User: My target is UDP-glucuronosyltransferase 2a1-like from Plakobranchus ocellatus, possibly one domain of it. How does my 80-residue minibinder sit on it?

Target: MATAKLQKMEKIWKGQDVHTKVRILKSIIFPTATYGCEAWTINKTDSKRITAFELKCYRKTLRISWTEKIRNEEVLIKIGTKTPILLQSIKKLKLTYFGHIKRHQTLEKHILEAKMKGKRGKGRPTRRWENDIEEWLETSTSQAGRLTSDRETFRRRVQEATSRNG

Starting design: QKKEEEELKLKELYKEKEEKFMEEAEKLSQRLREKLQEFRENDENPGDPDDFFGLVEDYAMDVLDRAFDAFDKFVEKNFQ

Predicted complex (target, then binder):
């Protein structure tokens, strides 16, 4: 009697606990973590780090130890999402900003390009800011720029590019 | 009677703990924004997320550790 009632209350509280923690992640932690991310050039290592950070937050939310070897897919299911969302949010912010710059061609574009001169240390060619745009939209920078003139078409293309797993 | 009163008391304690968790997360967010602004002003490589994201990771994990640990202890005290 009392034991069954306590177990039911624990299950309710644990479910609410997870929900509250996820709301904090999405409304406070993740937006803060992506502040100013439009300026980033994001290579494959950066992408993995961003997703790993998100999954680490979810594992802490669920009280899952690193040694339990629970797969990322299962973690996402337990959190209530199909795919990681943080990297896709960053892509959406960058693609939206790209559209804004291209439509308003001027000083803003020059400032963006100056701020986004990426790492050049160590003598190896590195990924440029526009390479992210080309990869995510699967087209050239020139063609991507032409797409921005039709706001509705570009918005749909951004939504499609940021809804893909990967 | 007494059981009903205990359930209400536990719900109130949970709500109070949840509110404190929200407050701590907001305080960290404000402090994190301040640190990020200082970092941005001195950043030699603003297009590279590496050092910036590292700072965010450290502060976010501190918030999660502190707030989640306190929340976990509350659950343990009332259920185990």
């Amino acid at each position: 009697m009392a034991t069954a009632k306590l177990q039911k209350m624990e299950k309710i509280w644990k479910g609410q606990d997870v929900h509250t923690k996820v709301r904090i992640l999405k409304s406070i932690i993740f937006p803060t973590a992506t502040y100013g991310c439009e300026a980033w050039t994001i290579n494959k290592t950066d992408s993995k780090r961003i997703t790993a950070f998100e999954l680490k937050c979810y594992r802490k939310t669920l009280r899952i130890s690193w040694t339990e070897k629970i797969r990322n897919e299962e973690v996402l299911i337990k959190i209530g999402t199909k795919t990681p969302i943080l990297l896709q949010s960053i892509k959406k912010l960058k693609l939206t900003y790209f559209g804004h710059i291209k439509r308003h061609q001027t000083l803003e574009k020059h400032i963006l390009e100056a701020k986004m001169k990426g790492k050049r240390g160590k003598g190896r060619p590195t990924r440029r800011w526009e390479n992210d745009i080309e990869e995510w939209l699967e087209t050239s920078t020139s063609q991507a720029g032409r797409l921005t003139s039709d706001r509705e078409t570009f918005r749909r293309r951004v939504q499609e590019a940021t809804s893909r797993n990967g | 009677q007494k059981k009903e009163e205990e359930e209400l008391k536990l719900k109130e304690l949970y709500k109070e703990k949840e509110e404190k968790f929200m407050e701590e997360a907001e305080k960290l967010s404000q402090r994190l924004r301040e640190k990020l602004q200082e970092f941005r002003e001195n950043d030699e490589n603003p297009g590279d997320p590496d050092d910036f994201f590292g700072l965010v990771e450290d502060y976010a994990m501190d918030v999660l550790d502190r707030a989640f640990d306190a929340f976990d202890k509350f659950v343990e005290k009332n259920f185990q």

Expert: Two helices lie across a mostly helical site. The first runs from target Met9 and Trp13 toward Tyr35. The second covers target Trp40, Phe53 and Leu25 and forms salt bridges with basic residues nearby. All structures and outcomes here are computed, with no experiment to confirm them. Each variant is compared with the parent, the best design so far.

User: Binder Glu57 pairs with target Arg49 and touches Phe53, while binder Asp65 pairs with target Lys60. With E57Q/D65N, would the binder hold on more firmly?

Expert: No, far less firmly, by prediction, so the parent stays. No reliable pose emerges. Neutralizing both salt bridges may be responsible, but their contributions cannot be separated.

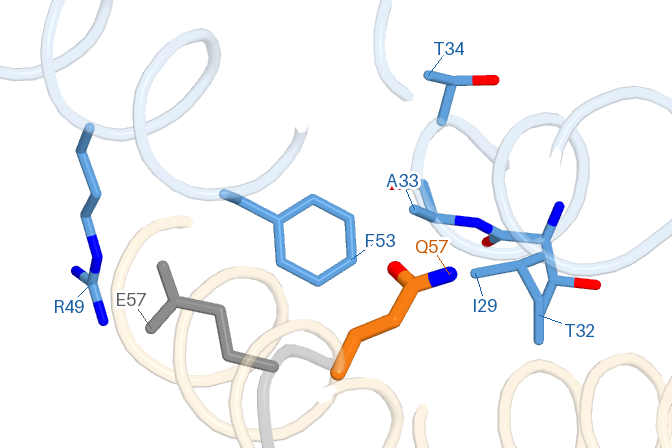
E57Q overlaid on the parent's pose near target Arg49 and Phe53, with the old side chain gray, the new orange and target residues blue. Here and below, any dashes link polar atoms that lie close in one sampled model; the text goes by what most predictions agree on, which may be fewer bonds.

User: Binder Asp50 pairs with target Arg49 close to Asp46, and binder Phe52 rests on target Trp40. Would D50G/F52Y be a step backward?

Expert: No, a predicted step forward, and this becomes the parent. Binder Gly50 keeps a backbone hydrogen bond to target Arg49, while the tyrosine retains target Trp40 and bonds to Thr32's backbone. That bond, relief of charge repulsion, or both may help.

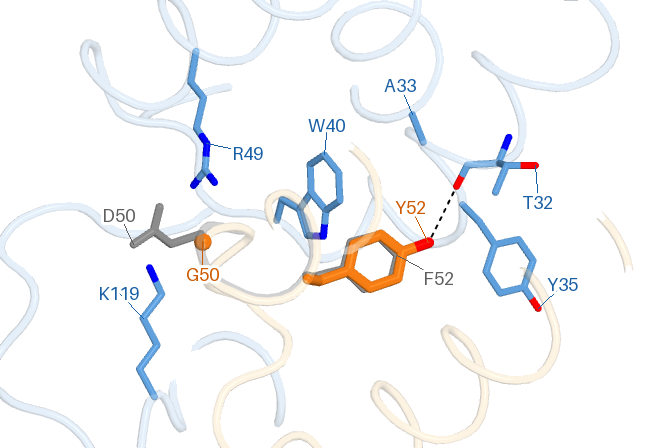
F52Y and D50G beside target Thr32, Trp40 and Arg49.

User: Binder Pro49 touches target Trp40 and Asp46, and binder Tyr52 has that new bond. After P49L/Y52F, is binding more or less avid?

Expert: Less avid, the prediction suggests. Leucine adds target Ile42, but the tyrosine's bond disappears, as does a backbone bond between binder Gly47 and target Thr41. These losses may outweigh the extra packing.

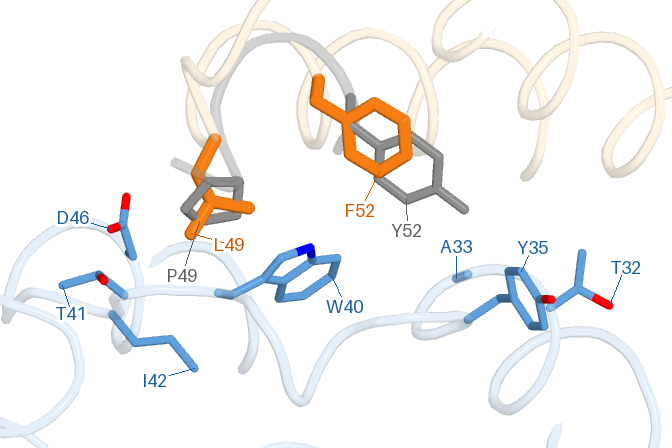
P49L and Y52F near target Thr32, Trp40 and Ile42.

User: P49S/Y59S replaces the same proline and binder Tyr59, which has no lasting target contact. Would the grip be firmer?

Expert: No, it is predicted to loosen. Binder Ser49 keeps target Trp40 and hydrogen-bonds to Asp46, but binder Val63 leaves target Ile29. The proline or tyrosine may have helped support the second helix.

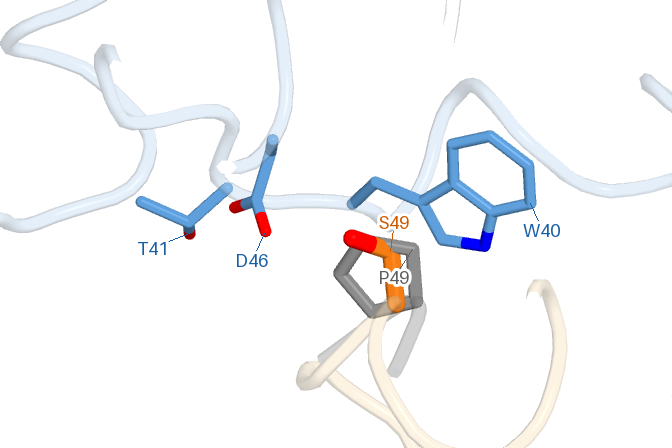
P49S beside target Trp40, Thr41 and Asp46.

User: Binder Gly54 grazes target Arg49, and binder Ala60 meets target Phe53. Would G54S/A60L be a setback?

Expert: No, modelled binding improves, and both replacements carry forward. Serine hydrogen-bonds to target Arg49, and leucine spans target Thr32, Ala33 and Phe53. The larger side chain plausibly fills space that alanine leaves empty, though serine may share the credit.

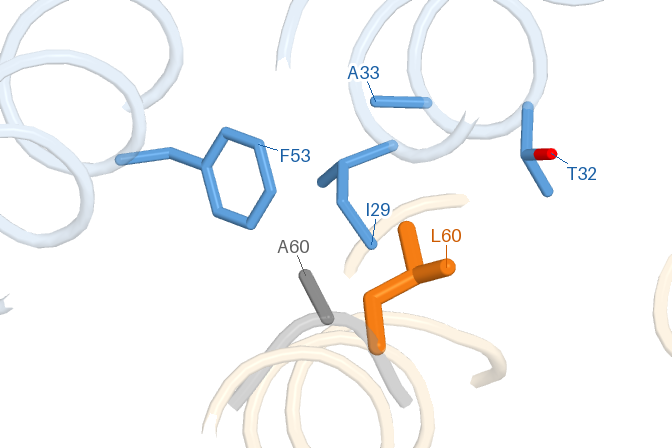
A60L among target Ile29, Thr32, Ala33 and Phe53.

User: Binder Leu36 and Arg40 both lie against target Tyr35, with the arginine hydrogen-bonding to it. Does L36G/R40H bind more or less avidly?

Expert: Apparently neither; predicted binding looks unchanged, and the parent stays. Histidine still contacts target Tyr35, while glycine hardly reaches it. This edge seems tolerant, perhaps because new bonds to target Ser27 and Thr32 compensate.

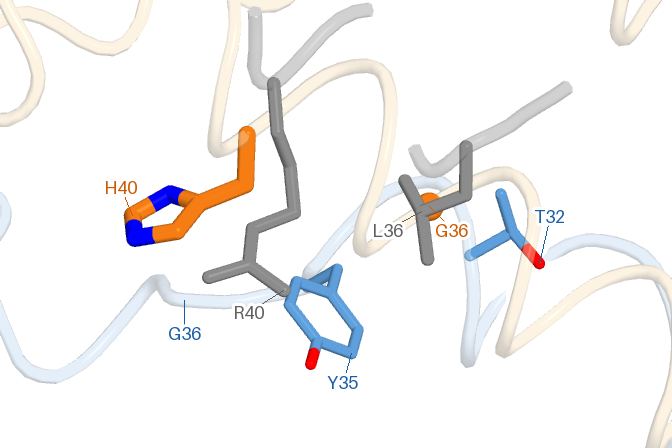
R40H and L36G near target Thr32, Tyr35 and Gly36.

User: Consider R40Y/M61Q/L64M/F71K. Besides that arginine, it replaces a methionine on target Phe53, Lys56 and Lys60, a leucine on target Leu25, Ile29, Cys57 and Lys60, and a phenylalanine on target Asp17, Thr20 and Lys21. Would it hold more tightly?

Expert: No, the computed hold is far weaker. Tyrosine stays on target Tyr35, but glutamine keeps only target Lys56, methionine loses target Leu25 and Ile29, and lysine keeps only target Asp17. Thinner hydrophobic packing along the second helix is the likely cost.

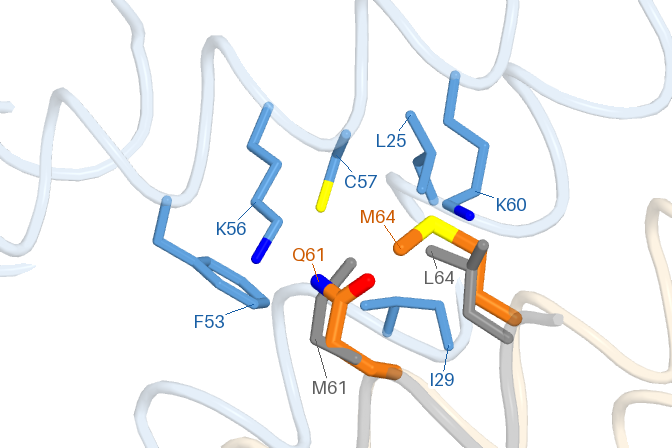
L64M and M61Q with target Leu25, Ile29, Phe53 and Lys60.

User: Binder Gly50 bonds to target Arg49, and binder Phe53 nestles among target Ala33, Trp40, Arg49, Ile50 and Phe53. Would G50P/F53M lose ground?

Expert: Yes, predicted binding worsens sharply. Methionine reaches only target Phe53, and proline touches target Asp46 without the former backbone bond. The aromatic ring probably fills this hollow better, although proline could also disturb the backbone.

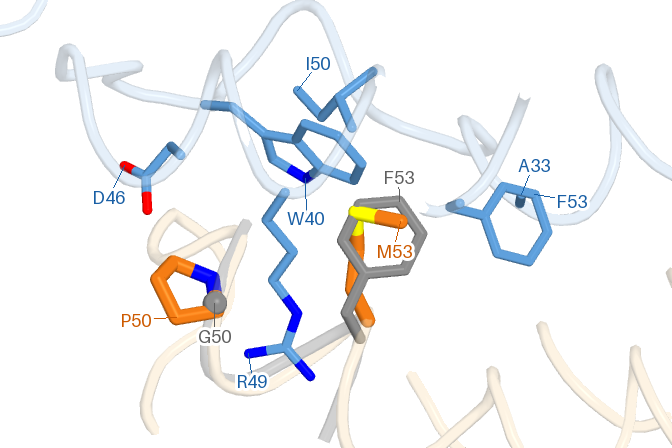
F53M and G50P among target Trp40, Asp46, Arg49 and Phe53.

User: Binder Lys3 touches target Lys8, binder Leu10 meets target Met9, binder Glu26 skims target Ser27, and binder Gly47 bonds to target Thr41. Does K3Y/L10V/E26T/G47K raise or lower affinity?

Expert: It lowers the expected affinity. Tyrosine and valine only brush the target, threonine has no stable contact, and lysine loses the backbone bond. The loop may need glycine's flexibility, but four simultaneous replacements leave the cause uncertain.

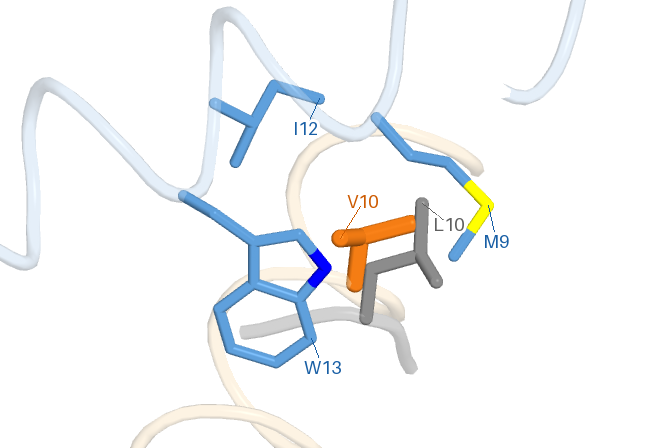
L10V near target Met9, Ile12 and Trp13.

User: Binder Ala25 just reaches target Ile28, while binder Leu64 sits in the patch around target Leu25. Would A25W/L64Q hold more firmly?

Expert: No, much less firmly in the prediction, with no trustworthy pose to inspect. Glutamine may put a polar group on a greasy surface, and tryptophan may crowd the interface.

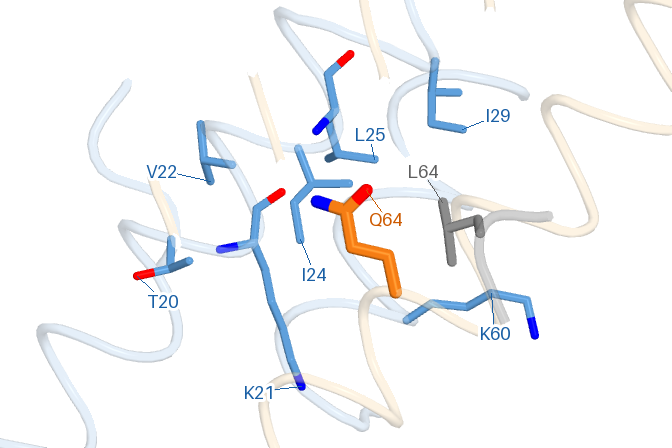
L64Q overlaid on the parent's pose near target Leu25, Ile29 and Lys60.

User: G47S/P49Q replaces the glycine bonded to target Thr41 and the proline on target Trp40 and Asp46. Is that a step backward?

Expert: Yes, a large one, as modelled. Serine makes no persistent contact, and glutamine rests against target Thr41 instead. As with lysine at binder position 47, the backbone bond vanishes, suggesting an altered loop shape.

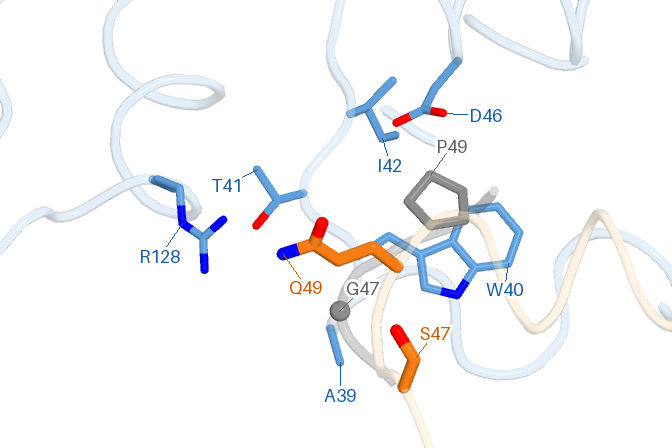
P49Q and G47S beside target Trp40, Thr41 and Asp46.

User: Binder Tyr52 bonds to target Thr32 and touches Ala33 and Trp40; binder Leu60 covers target Thr32, Ala33 and Phe53. After Y52R/L60I, is binding stronger or weaker?

Expert: Weaker, by prediction. Arginine retains only target Trp40, and isoleucine keeps target Ala33 and Phe53. Both lose target Thr32, so their shapes probably fit this surface less well.

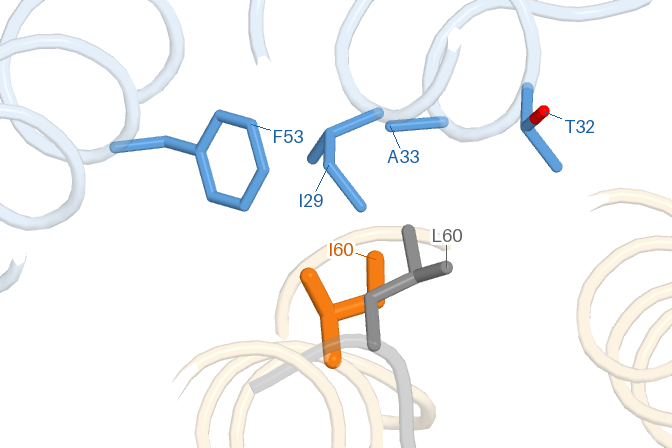
L60I among target Ile29, Thr32, Ala33 and Phe53.

User: Binder Phe21 grazes target Ile24, and binder Glu57 pairs with target Arg49 and Lys56 beside Phe53. Binder Pro49 and Phe71 sit as described. Would F21L/P49Q/E57F/F71L grip more firmly?

Expert: Yes, the predicted grip is firmer, making this the parent. Binder Phe57 lies against target Ile50 and Phe53, and binder Gln49 hydrogen-bonds to target Asp46 and Thr41's backbone. Binder Leu71 keeps the old contacts, while Leu21 has no steady partner. Hydrophobic packing may more than repay the lost salt bridges, and glutamine may work here because binder Gly47 remains. No single replacement is isolated.

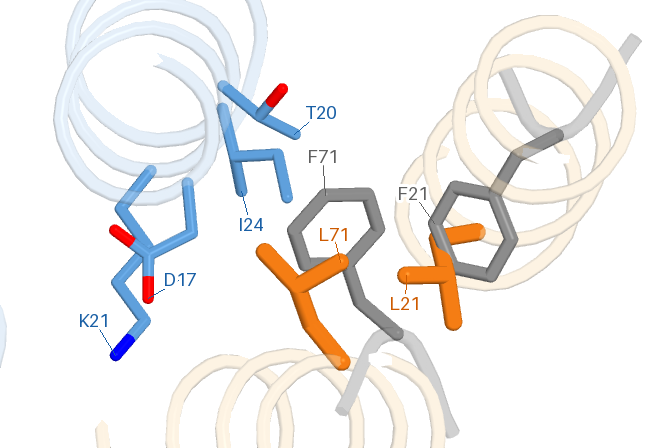
F71L and F21L near target Asp17, Thr20, Lys21 and Ile24.

User: In E18S/R33K/D65E/F79Q, the old glutamate engages target Thr20 and Arg23, the arginine target Thr32 and Tyr35, the aspartate target Lys60, and the phenylalanine target Met9, Glu10 and Trp13. Is this a setback?

Expert: No, the prediction is more like standing still, so the parent stays. Serine and glutamine make only glancing contact, but lysine keeps both neighbors and binder Glu65 preserves the salt bridge. New packing, including binder Phe74 on target Trp13, may offset the losses.

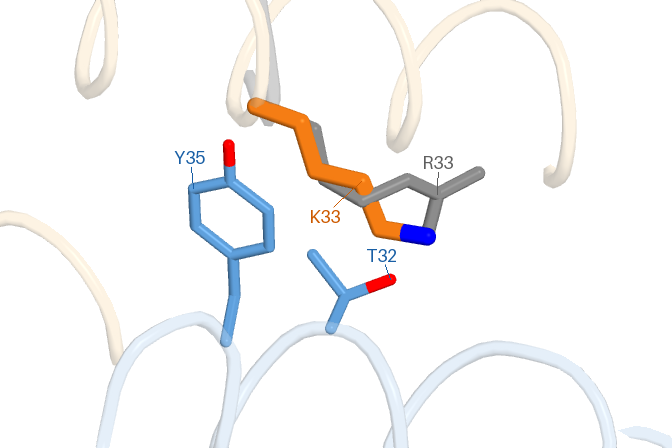
R33K beside target Thr32 and Tyr35.

User: Binder Met22 touches target Arg23, Ile24 and Ile28, and binder Gln37 skims target Tyr35. Binder Arg33 bonds to target Thr32, and binder Leu64 meets target Leu25, Cys57 and Lys60. Is M22F/R33I/Q37D/L64V more or less avid?

Expert: Apparently neither, as computed, and it is not kept. Phenylalanine inherits methionine's partners, isoleucine lies on target Thr32 and Tyr35, aspartate bonds to that tyrosine, and valine touches target Ile29 and Lys60. Staying hydrophobic at binder positions 22 and 64 may suffice.

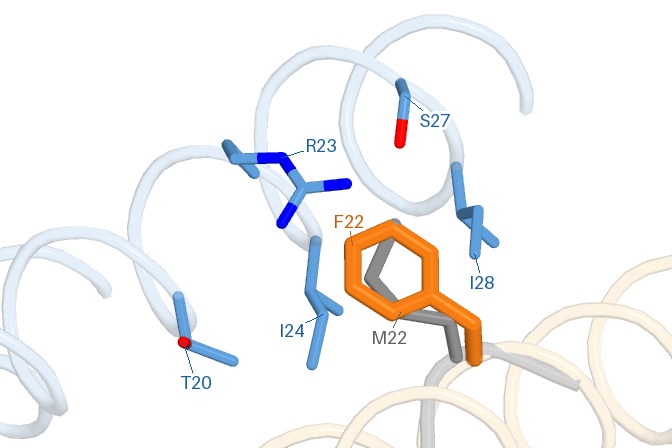
M22F near target Arg23, Ile24 and Ile28.

User: Binder Ala25 now rests on target Ile28, with binder Glu18, Gln37 and Phe57 placed as described. Would E18T/A25W/Q37I/F57W hold more securely?

Expert: No, far less securely, the prediction says. Threonine loses target Thr20 and Arg23, binder Trp25 meets target Ile24, and isoleucine touches target Tyr35. Binder Trp57 gains contacts, including a bond to target Ala33's backbone, yet binder Tyr14 loses its hydrogen bonds. The bulky rings may displace the first helix.

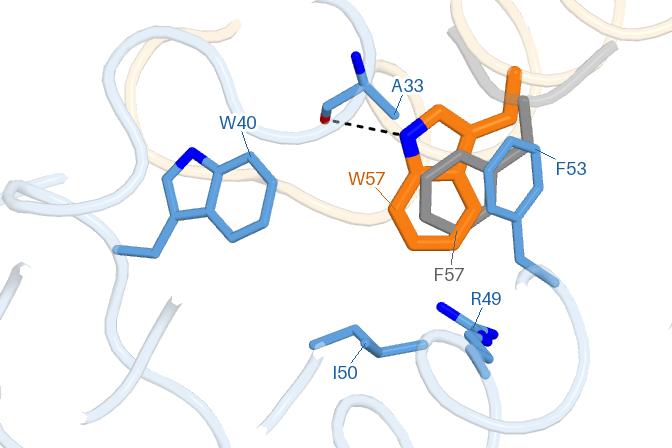
F57W among target Ala33, Trp40, Arg49, Ile50 and Phe53.

User: Binder Ser29 touches target Thr32, while binder Arg33 bonds to that threonine and leans on target Tyr35. Would S29A/R33I be a step backward?

Expert: No, predicted binding stays about level, and the parent stands. Alanine still touches target Thr32, and isoleucine covers both target residues, so the arginine's hydrogen bond seems dispensable.

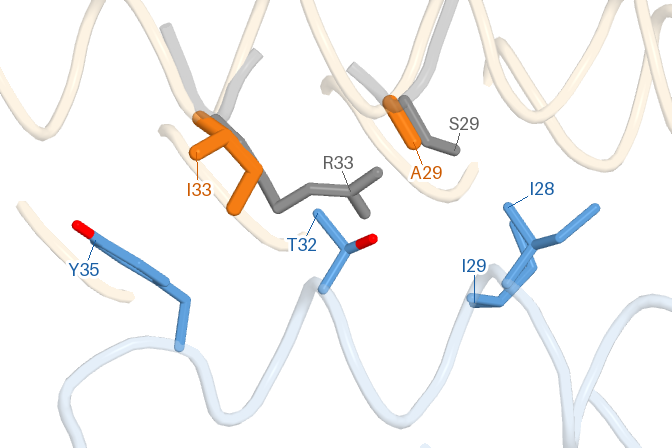
R33I and S29A beside target Thr32 and Tyr35.

User: Which design comes out best?

Expert: The one combining D50G/F52Y, G54S/A60L and F21L/P49Q/E57F/F71L. It is predicted to bind far better than the start, with a confidently modelled interface.

Final design: QKKEEEELKLKELYKEKEEKLMEEAEKLSQRLREKLQEFRENDENPGDQGDYFSLVFDYLMDVLDRAFDALDKFVEKNFQ

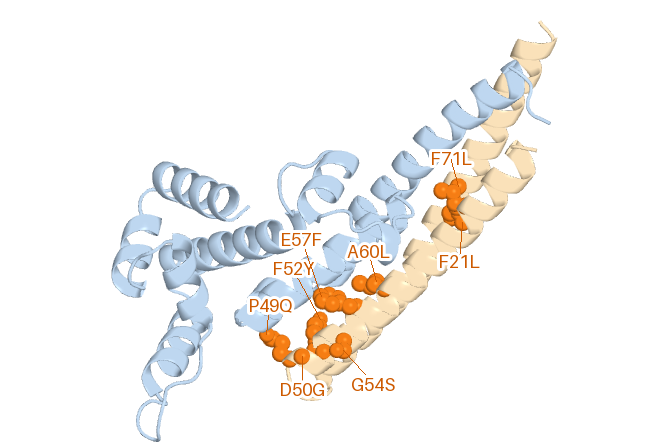
The final complex, with the target pale blue, the binder pale orange and side chains that differ from the start as orange spheres.

User: What does this target want from a binder?

Expert: The predictions favor a hydrophobic face on the second helix. Binder Tyr52 and Phe53 cover target Trp40, binder Phe57, Leu60 and Met61 surround target Phe53, and binder Leu64 and Phe68 cover target Leu25. Around that core, they favor glycine at binder position 47, Gln49 hydrogen-bonding nearby, and an acidic residue at 65 facing target Lys60. Binder positions 29, 33, 36 and 40 appear more forgiving.

They argue against polar replacements at binder positions 61 and 64, losing the rings at 52 and 53, and tryptophan at 25. Because replacements come in groups, each preference remains an inference.